The target is a carbonic anhydrase from Gammaproteobacteria: MSEKLLEGYKRFKAGYFAQNKDRLRALAQDQRPSYVLITCCDARLEPSLIFDTEPGDLFVIRNVANLVPPYEIEGSYHGTSAALQFAITVLEVPEIIVLGHSRCGGIRSLVTGQDKMEKDSFISRWMSIVAPVAKLANPDNPIDDKTLSHCEQTAVGYSLCNLMTYPWIASRVEAGTLKMNGWHYDIYSGALKKIHDQDTISTIIESDETSAD

The starting design is a 93-residue minibinder: MNEDEKGLLKLMLKTLVLGMLNYDGKDKALYNLLQAMIEYLSKMADKVDNEENQKYYEEIKEKLIEALEYLKKDKEKIKKIGKEILEIVKKVR

Predicted starting complex, target first:
Amino acid sequence: MSEKLLEGYKRFKAGYFAQNKDRLRALAQDQRPSYVLITCCDARLEPSLIFDTEPGDLFVIRNVANLVPPYEIEGSYHGTSAALQFAITVLEVPEIIVLGHSRCGGIRSLVTGQDKMEKDSFISRWMSIVAPVAKLANPDNPIDDKTLSHCEQTAVGYSLCNLMTYPWIASRVEAGTLKMNGWHYDIYSGALKKIHDQDTISTIIESDETSAD
Amino acid sequence: MNEDEKGLLKLMLKTLVLGMLNYDGKDKALYNLLQAMIEYLSKMADKVDNEENQKYYEEIKEKLIEALEYLKKDKEKIKKIGKEILEIVKKVR
Repeated sequence: MSEKLLEGYKRFKAGYFAQNKDRLRALAQDQRPSYVLITCCDARLEPSLIFDTEPGDLFVIRNVANLVPPYEIEGSYHGTSAALQFAITVLEVPEIIVLGHSRCGGIRSLVTGQDKMEKDSFISRWMSIVAPVAKLANPDNPIDDKTLSHCEQTAVGYSLCNLMTYPWIASRVEAGTLKMNGWHYDIYSGALKKIHDQDTISTIIESDETSAD
Repeated sequence: MNEDEKGLLKLMLKTLVLGMLNYDGKDKALYNLLQAMIEYLSKMADKVDNEENQKYYEEIKEKLIEALEYLKKDKEKIKKIGKEILEIVKKVR
């Protein structure tokens, strides 16, 4: 099982590392990534392949469903928040991208209610960050891909909003020294789209109000 | 403000409205989101180059401040304010 990883490492060491030794050694002294990428831990996502980037280009934060929790200094062991602080205040990275993706298991679990079937669920507590997203789906019907995609994109919107609850993110965004963007990657088609365009969340909200009448 | 910044602000405001429409009376995260957006709109006032948009952003900010007053007090008022904000966001160009 782990032999496959060791053989891959040998190819890397003899190939890419050897061919890029000077650049990789310079990175050992200092890093200056251009982007913080917040994305899902889904095994079908490989950011450096999708974006054709080199080591040092991306500061990558991965978690279930690419969520950002609201700013909360109390409690313990805030992994996503600690990574954000390091990237923004220590490395002074100039851009944050929240990258959602299609067929997200975390979002599906939230929308279907499956995340709440277990007592004391880490997944349930984590997904509660975007609890309102579940309201975009009818829990009595099987979720279709279009509805799931809308929920995934709305959750990216929530992550972008929650980033603004971090004082040292908000201040840099306000000063114009930090940009934020939300994207959605379709793992089936390979399509990438920018979430903040006019039709995604507005269409969802207006459809639900019409249906609720 | 450039077009990307306007698009991001509209996205964030519409997302906040979804949270307001689904407010359950106990969500502390909504308080933090309201405060963050009020602060952002206050600090961006000088960077809005369209007088009409500046008026709309000020109206939205006033409604967000009003929503803070009703948190934990009146869920239906929070939802009503959210609907009013959505209508103003549609007017921002």

The site is largely helical. The binder's first helix lies along target Leu136, Tyr158, Leu160 and Cys161 and reaches Lys194. Its second helix crosses target Met164, Thr165 and Glu174, and its fourth meets Glu206. All structures and effects described here are unverified predictions from a structural model.

Does changing the binder's leucine 8 to valine, leucine 11 to phenylalanine and isoleucine 38 to valine weaken or strengthen association? Leu8 touches target Leu160 and Met180, Leu11 touches Ile195 and His196, and Ile38 has no lasting partner. The prediction is neither, so the starting design stays. Phe11 extends to target Gln153, Gly157 and Ile201 while Val8 loosens its hold, which may cancel out.

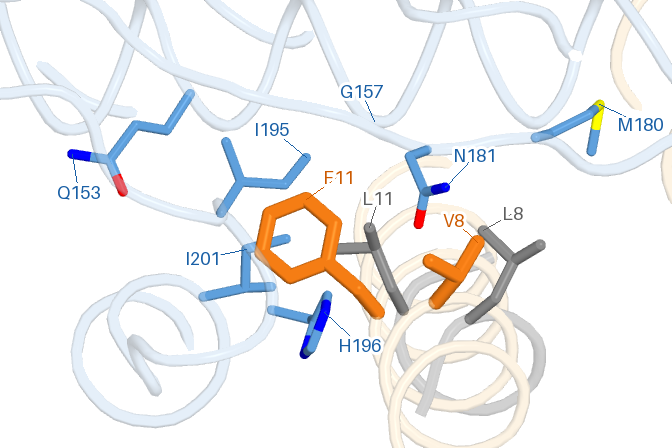
Leucine 11 to phenylalanine and leucine 8 to valine near target Met180, Ile195 and His196, with old side chains gray, new ones orange and target residues blue. Throughout, dashed lines are the polar contacts of just the one model drawn; some don't hold up in repeat predictions, and the text doesn't count them.

Is leucine 8 to valine beneficial, detrimental or neutral when paired with leucine 33 to isoleucine? On the second helix, Leu33 meets target Cys161, Asn162 and Thr165. The pair is predicted to be beneficial and becomes the running best. Ile33 keeps only Cys161, but binder Met12 gains target Met180 and binder Lys14 gains Ile201. The branched side chains may seat the helices better, though those same gains appeared in the previous mutant without benefit.

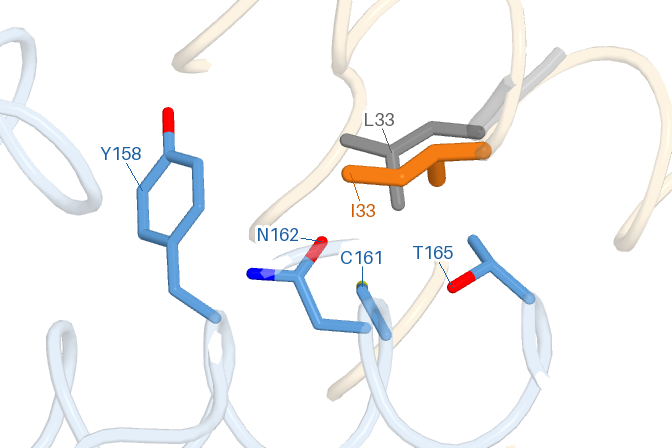
Leucine 33 to isoleucine beside target Cys161, Asn162 and Thr165.

Are alanine 29 to aspartate and leucine 86 to methionine worth making? Ala29 rests on target Pro70, and Leu86, in the fourth helix, on Ile205. Not for binding, where no change is expected, so neither is kept. Asp29 still meets Pro70 and Met86 loses steady contact, suggesting that this touch on Ile205 is dispensable.

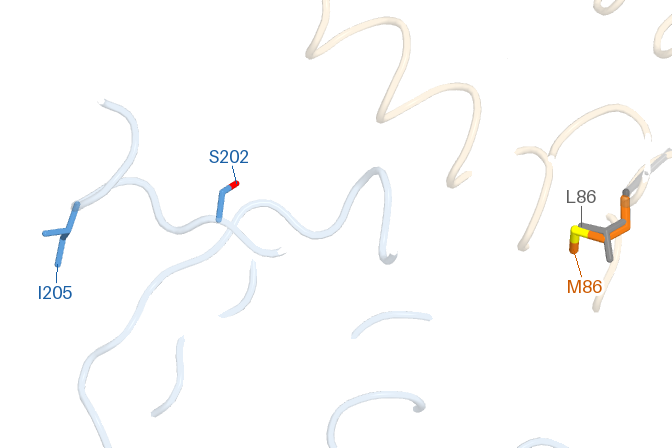
Leucine 86 to methionine near target Ser202 and Ile205.

Which way does affinity move with lysine 14 to arginine, isoleucine 33 to leucine and alanine 36 to glycine? Lys14 forms a salt bridge with target Asp199 and touches Ile201, Ile33 meets Cys161, and Ala36 sits against Met164 and Thr165. Predicted affinity drops sharply. Arg14 shifts to target Gln198 and Ser202, Leu33 regains Asn162, and Gly36 loses both partners. Glycine removes a methyl group and tends to loosen helices, making it a plausible culprit.

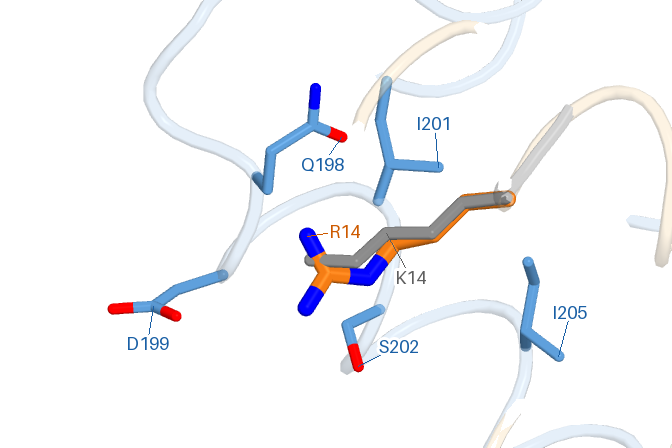
Lysine 14 to arginine among target Gln198, Asp199, Ile201 and Ser202.

Do glycine 7 to glutamine, glutamate 39 to arginine and lysine 43 to arginine compromise binding? Gly7 grazes target His196, while Glu39 lies near the like-charged Glu174, with which Lys43 pairs. No, the mutant is predicted to match the running best, which stays. Gln7 hydrogen-bonds to His196, and Arg39 takes over the bridge to Glu174 as Arg43 loses it, so the charge pairing may simply have moved.

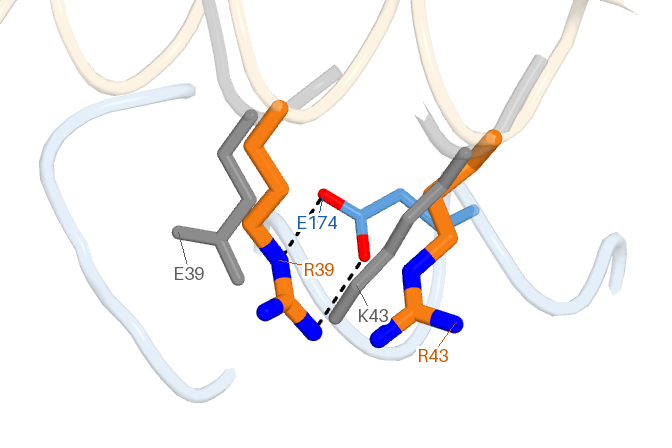
Lysine 43 to arginine and glutamate 39 to arginine around target Glu174.

Do methionine 12 to phenylalanine and lysine 90 to tyrosine strengthen or weaken the complex? Met12 nestles among target Leu160, Cys161, Met164 and Met180, and Lys90 pairs with Glu206. They weaken it greatly in the model. Phe12 keeps the same neighbours, but binder Ile33 loses Cys161, so the rigid ring may push the second helix away. Tyr90 also trades a salt bridge for hydrogen bonds to target Ser202 and Glu206.

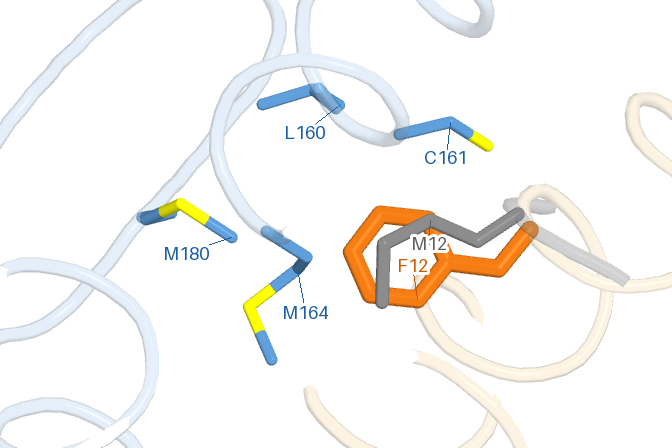
Methionine 12 to phenylalanine among target Leu160, Cys161, Met164 and Met180.

Is the combination of aspartate 4 to glycine, isoleucine 33 to leucine and lysine 43 to histidine helpful, harmful or neutral? Asp4 pairs with target Lys194, Ile33 touches Cys161, and Lys43 pairs with Glu174. It is predicted to be very harmful. Gly4 only brushes target His196, Leu33 adds Asn162, and His43 offers Glu174 a hydrogen bond. Losing both salt bridges is a likely cost, though the return to leucine may contribute.

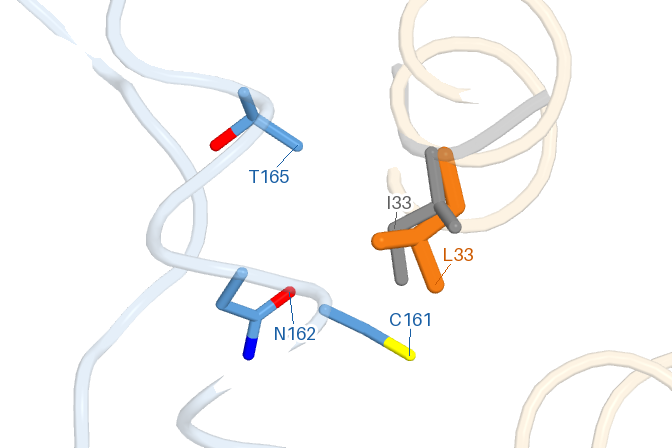
Isoleucine 33 to leucine beside target Cys161, Asn162 and Thr165.

Would valine 17 to leucine, lysine 28 to phenylalanine and alanine 36 to glutamate pay off? Val17 touches target Ile205, Lys28 has no regular partner, and Ala36 faces Met164 and Thr165. Probably not: predicted binding falls steeply, and the binder cannot be placed reliably. There are no new contacts to read, but a long, charged glutamate may not fit where alanine sat.

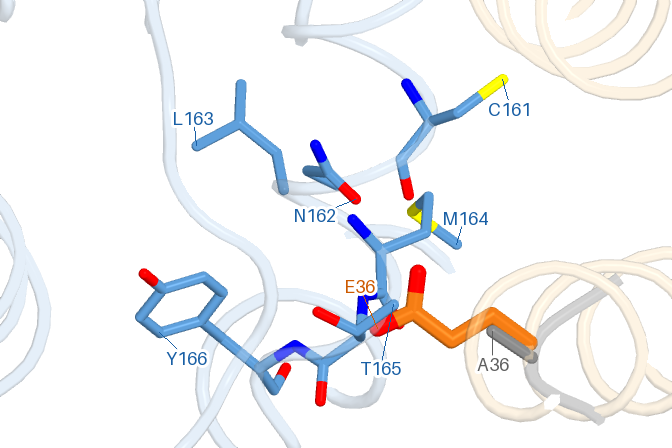
Alanine 36 to glutamate, overlaid on the earlier design's pose, near target Met164 and Thr165.

Where does affinity go with aspartate 4 to glutamate, methionine 12 to phenylalanine and asparagine 22 to leucine? Asp4 bridges to target Lys194, Met12 occupies the patch around Cys161, and Asn22 touches Lys135. Downward, the model predicts. Glu4 keeps the bridge and Leu22 adds target Pro132 and Leu136, but Phe12 loses Cys161, and binder Gly19 loses its backbone hydrogen bond to Tyr158. A second setback with Phe12 suggests that flexible methionine fits better.

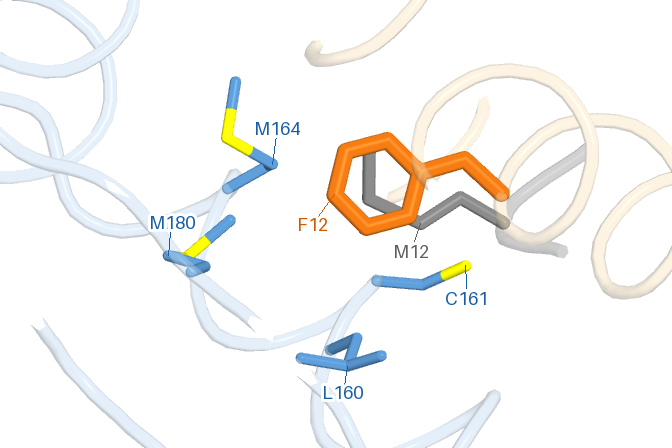
Methionine 12 to phenylalanine beside target Leu160, Cys161, Met164 and Met180.

Is binding compromised by threonine 15 to isoleucine, alanine 29 to aspartate and leucine 86 to proline? Thr15 lies against target Gly157, Tyr158 and Cys161, Ala29 against Pro70, and Leu86 against Ile205. Yes, it is predicted to suffer. Ile15 adds target Thr154, Asp29 keeps Pro70, and Pro86 loses Ile205. Since Asp29 was tolerated earlier, suspicion falls on the bulkier isoleucine or the helix-breaking proline.

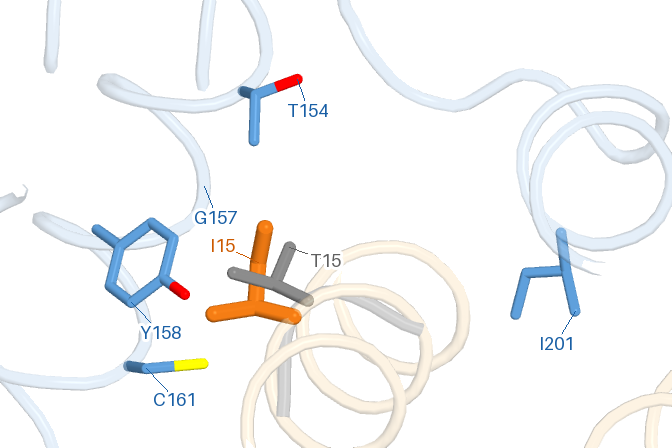
Threonine 15 to isoleucine against target Thr154, Gly157, Tyr158 and Cys161.

Is association stronger or weaker with aspartate 4 to glutamine, methionine 12 to glutamate and leucine 18 to valine? Asp4 pairs with target Lys194, Met12 covers Leu160 and its neighbours, and Leu18 touches Leu136. It is predicted to be far weaker, with no trustworthy bound arrangement. Burying a charge in Met12's oily patch is a likely cause, though the other replacements cannot be cleared.

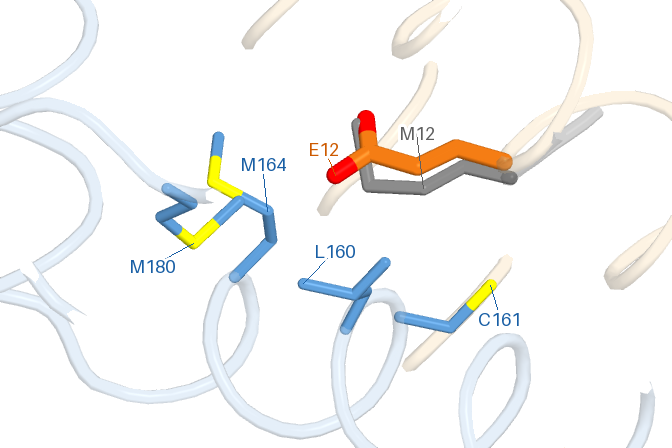
Methionine 12 to glutamate, overlaid on the earlier design's pose, among target Leu160, Cys161, Met164 and Met180.

Are aspartate 4 to glutamate and leucine 16 to histidine beneficial, detrimental or neutral? Asp4 bridges to target Lys194, and Leu16 just reaches Cys161. They are predicted to be severely detrimental, and the binder's position becomes uncertain. Glutamate preserved the bridge before, so histidine is the likelier cause, perhaps by disturbing the binder's own packing.

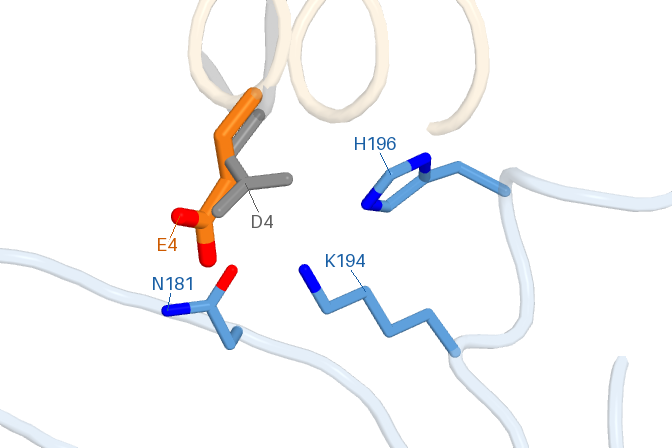
Aspartate 4 to glutamate, overlaid on the earlier design's pose, near target Asn181, Lys194 and His196.

Is anything gained from lysine 14 to arginine, glutamate 39 to methionine and lysine 83 to arginine? Lys14 meets target Asp199 and Ile201, Glu39 sits near Glu174, and Lys83 skims Glu209. No change in binding is expected, and none is kept. Arg14 swaps its salt bridge for a hydrogen bond to the backbone of target Gln198, Met39 removes a like charge, and Arg83 leans on Glu209. Arg14 alone therefore probably does not explain the earlier drop.

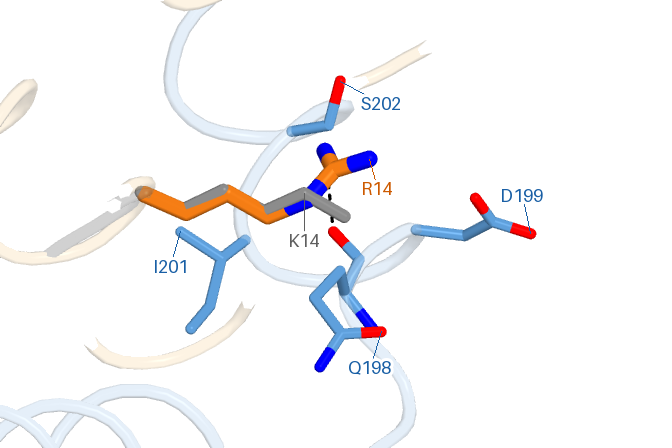
Lysine 14 to arginine near target Gln198, Asp199 and Ile201.

In which direction do leucine 18 to glutamate and lysine 90 to phenylalanine shift affinity? Leu18 rests on target Leu136, and Lys90 pairs with Glu206. Affinity likely drops. Glu18 makes only glancing contact with target Leu136 and Tyr158, and Phe90 finds no lasting partner. A charge facing a nonpolar surface and a lost salt bridge could each be responsible.

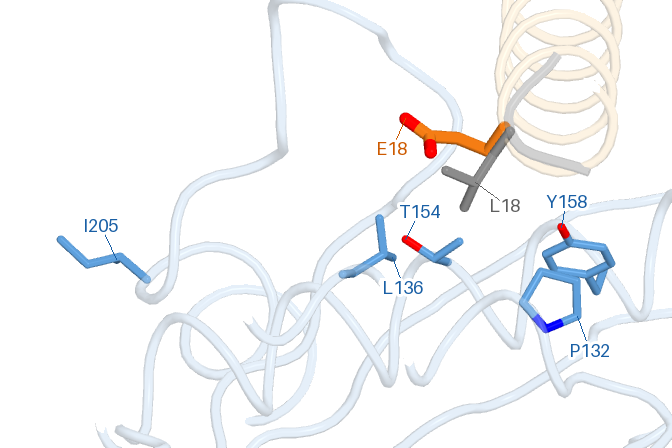
Leucine 18 to glutamate near target Pro132, Leu136 and Tyr158.

Do glycine 7 to asparagine and valine 8 to tyrosine compromise binding? Both original residues touch the target lightly, Gly7 at His196 and Val8 at Leu160, Met180, Asn181 and His196. Yes, according to the model. Asn7 hydrogen-bonds to target Ile195, His196 and Asp197, and Tyr8 to the Gly182 backbone, yet binder Lys14 loses its bridge to Asp199. The added bulk may displace the first helix.

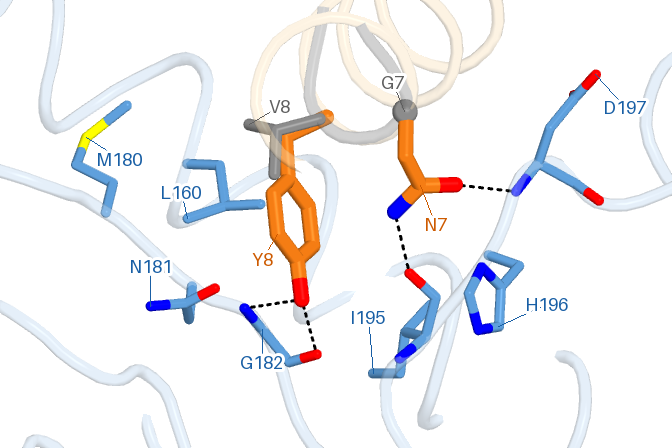
Valine 8 to tyrosine and glycine 7 to asparagine near target Leu160, Gly182 and His196.

Do aspartate 4 to serine and lysine 43 to tyrosine tighten or loosen the association? The original residues pair with target Lys194 and Glu174, respectively. They are predicted to loosen it greatly. Ser4 hydrogen-bonds to target Asn181 and Tyr43 to the Glu174 backbone, while binder Ile33 loses Cys161. Once more, neutral hydrogen bonds seem poor substitutes for these two salt bridges.

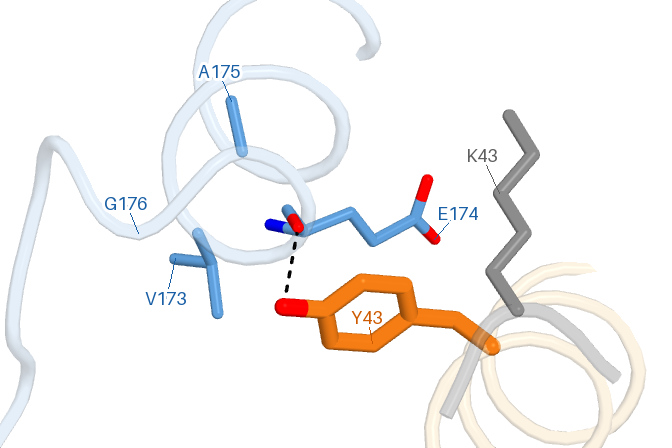
Lysine 43 to tyrosine beside target Val173, Glu174 and Ala175.

Do leucine 18 to phenylalanine, alanine 29 to asparagine and asparagine 32 to lysine help, harm or change nothing? Leu18 touches target Leu136, Ala29 touches Pro70, and Asn32 touches Thr165. They are predicted to help, and this mutant becomes the running best. Phe18 spreads across target Pro132, Val133, Leu136, Thr154, Tyr158, Ile204 and Ile205, apparently filling space that leucine left open. Asn29 hydrogen-bonds to the backbone of target Ile129, and Lys32 to that of Tyr71 while pairing with Glu72. Any of these could offset the loss of binder Gly19's bond to Tyr158.

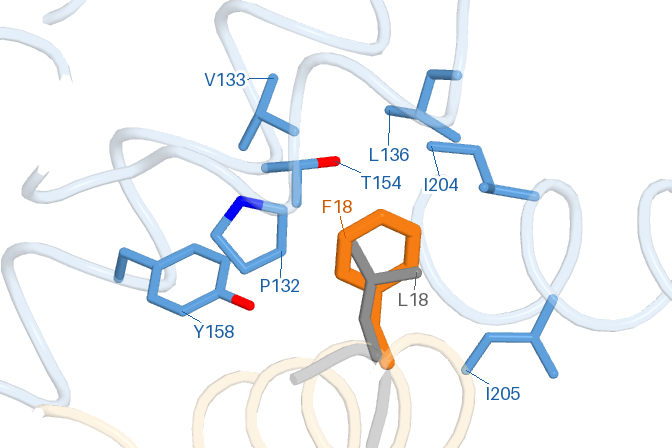
Leucine 18 to phenylalanine among target Pro132, Val133, Leu136, Tyr158, Ile204 and Ile205.

Are aspartate 4 to glutamate and isoleucine 85 to valine worth adding? Asp4 now bonds to target His196 as well as Lys194, and Ile85 has no steady partner. Not for binding, which is expected to stay level, so both are left out. Glu4 keeps the salt bridge and touches target Asn181, while Val85 stays clear. Charge appears to matter more than length at position 4.

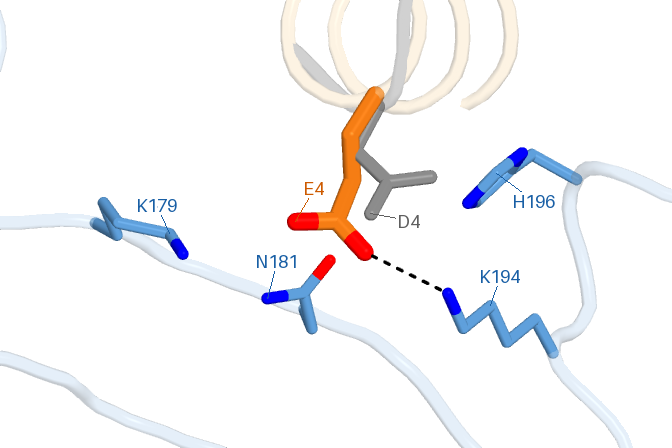
Aspartate 4 to glutamate near target Asn181, Lys194 and His196.

The best design overall carries Val8, Phe18, Asn29, Lys32 and Ile33, and is predicted to bind far better than the start, with a confidently modelled interface: MNEDEKGVLKLMLKTLVFGMLNYDGKDKNLYKILQAMIEYLSKMADKVDNEENQKYYEEIKEKLIEALEYLKKDKEKIKKIGKEILEIVKKVR

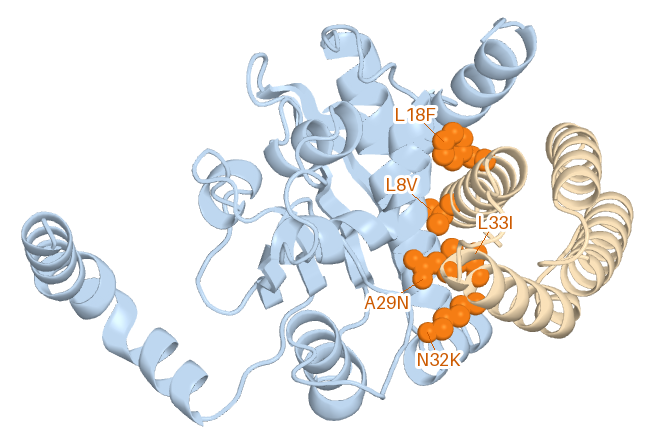
The final complex, with the target pale blue, the binder pale orange and side chains that differ from the start as orange spheres.

Although every replacement was tested in company, the predictions favor a close-fitting, largely nonpolar centre: flexible methionine at binder position 12 among target Leu160, Cys161, Met164 and Met180, an aromatic ring at 18 between Leu136 and Tyr158, and compact Val8, Thr15, Ile33 and Ala36. Around it they favor an acid at binder position 4 for target Lys194, positive charge near Glu174, Lys90 for Glu206, and Asn29 and Lys32 toward Ile129 and the loop bearing Glu72. They argue against glutamate at binder positions 12, 18 or 36, rings at 8 or 12, histidine at 16, glycine or proline in place of contacting helix residues, and giving up the salt bridges at 4 and 43 together.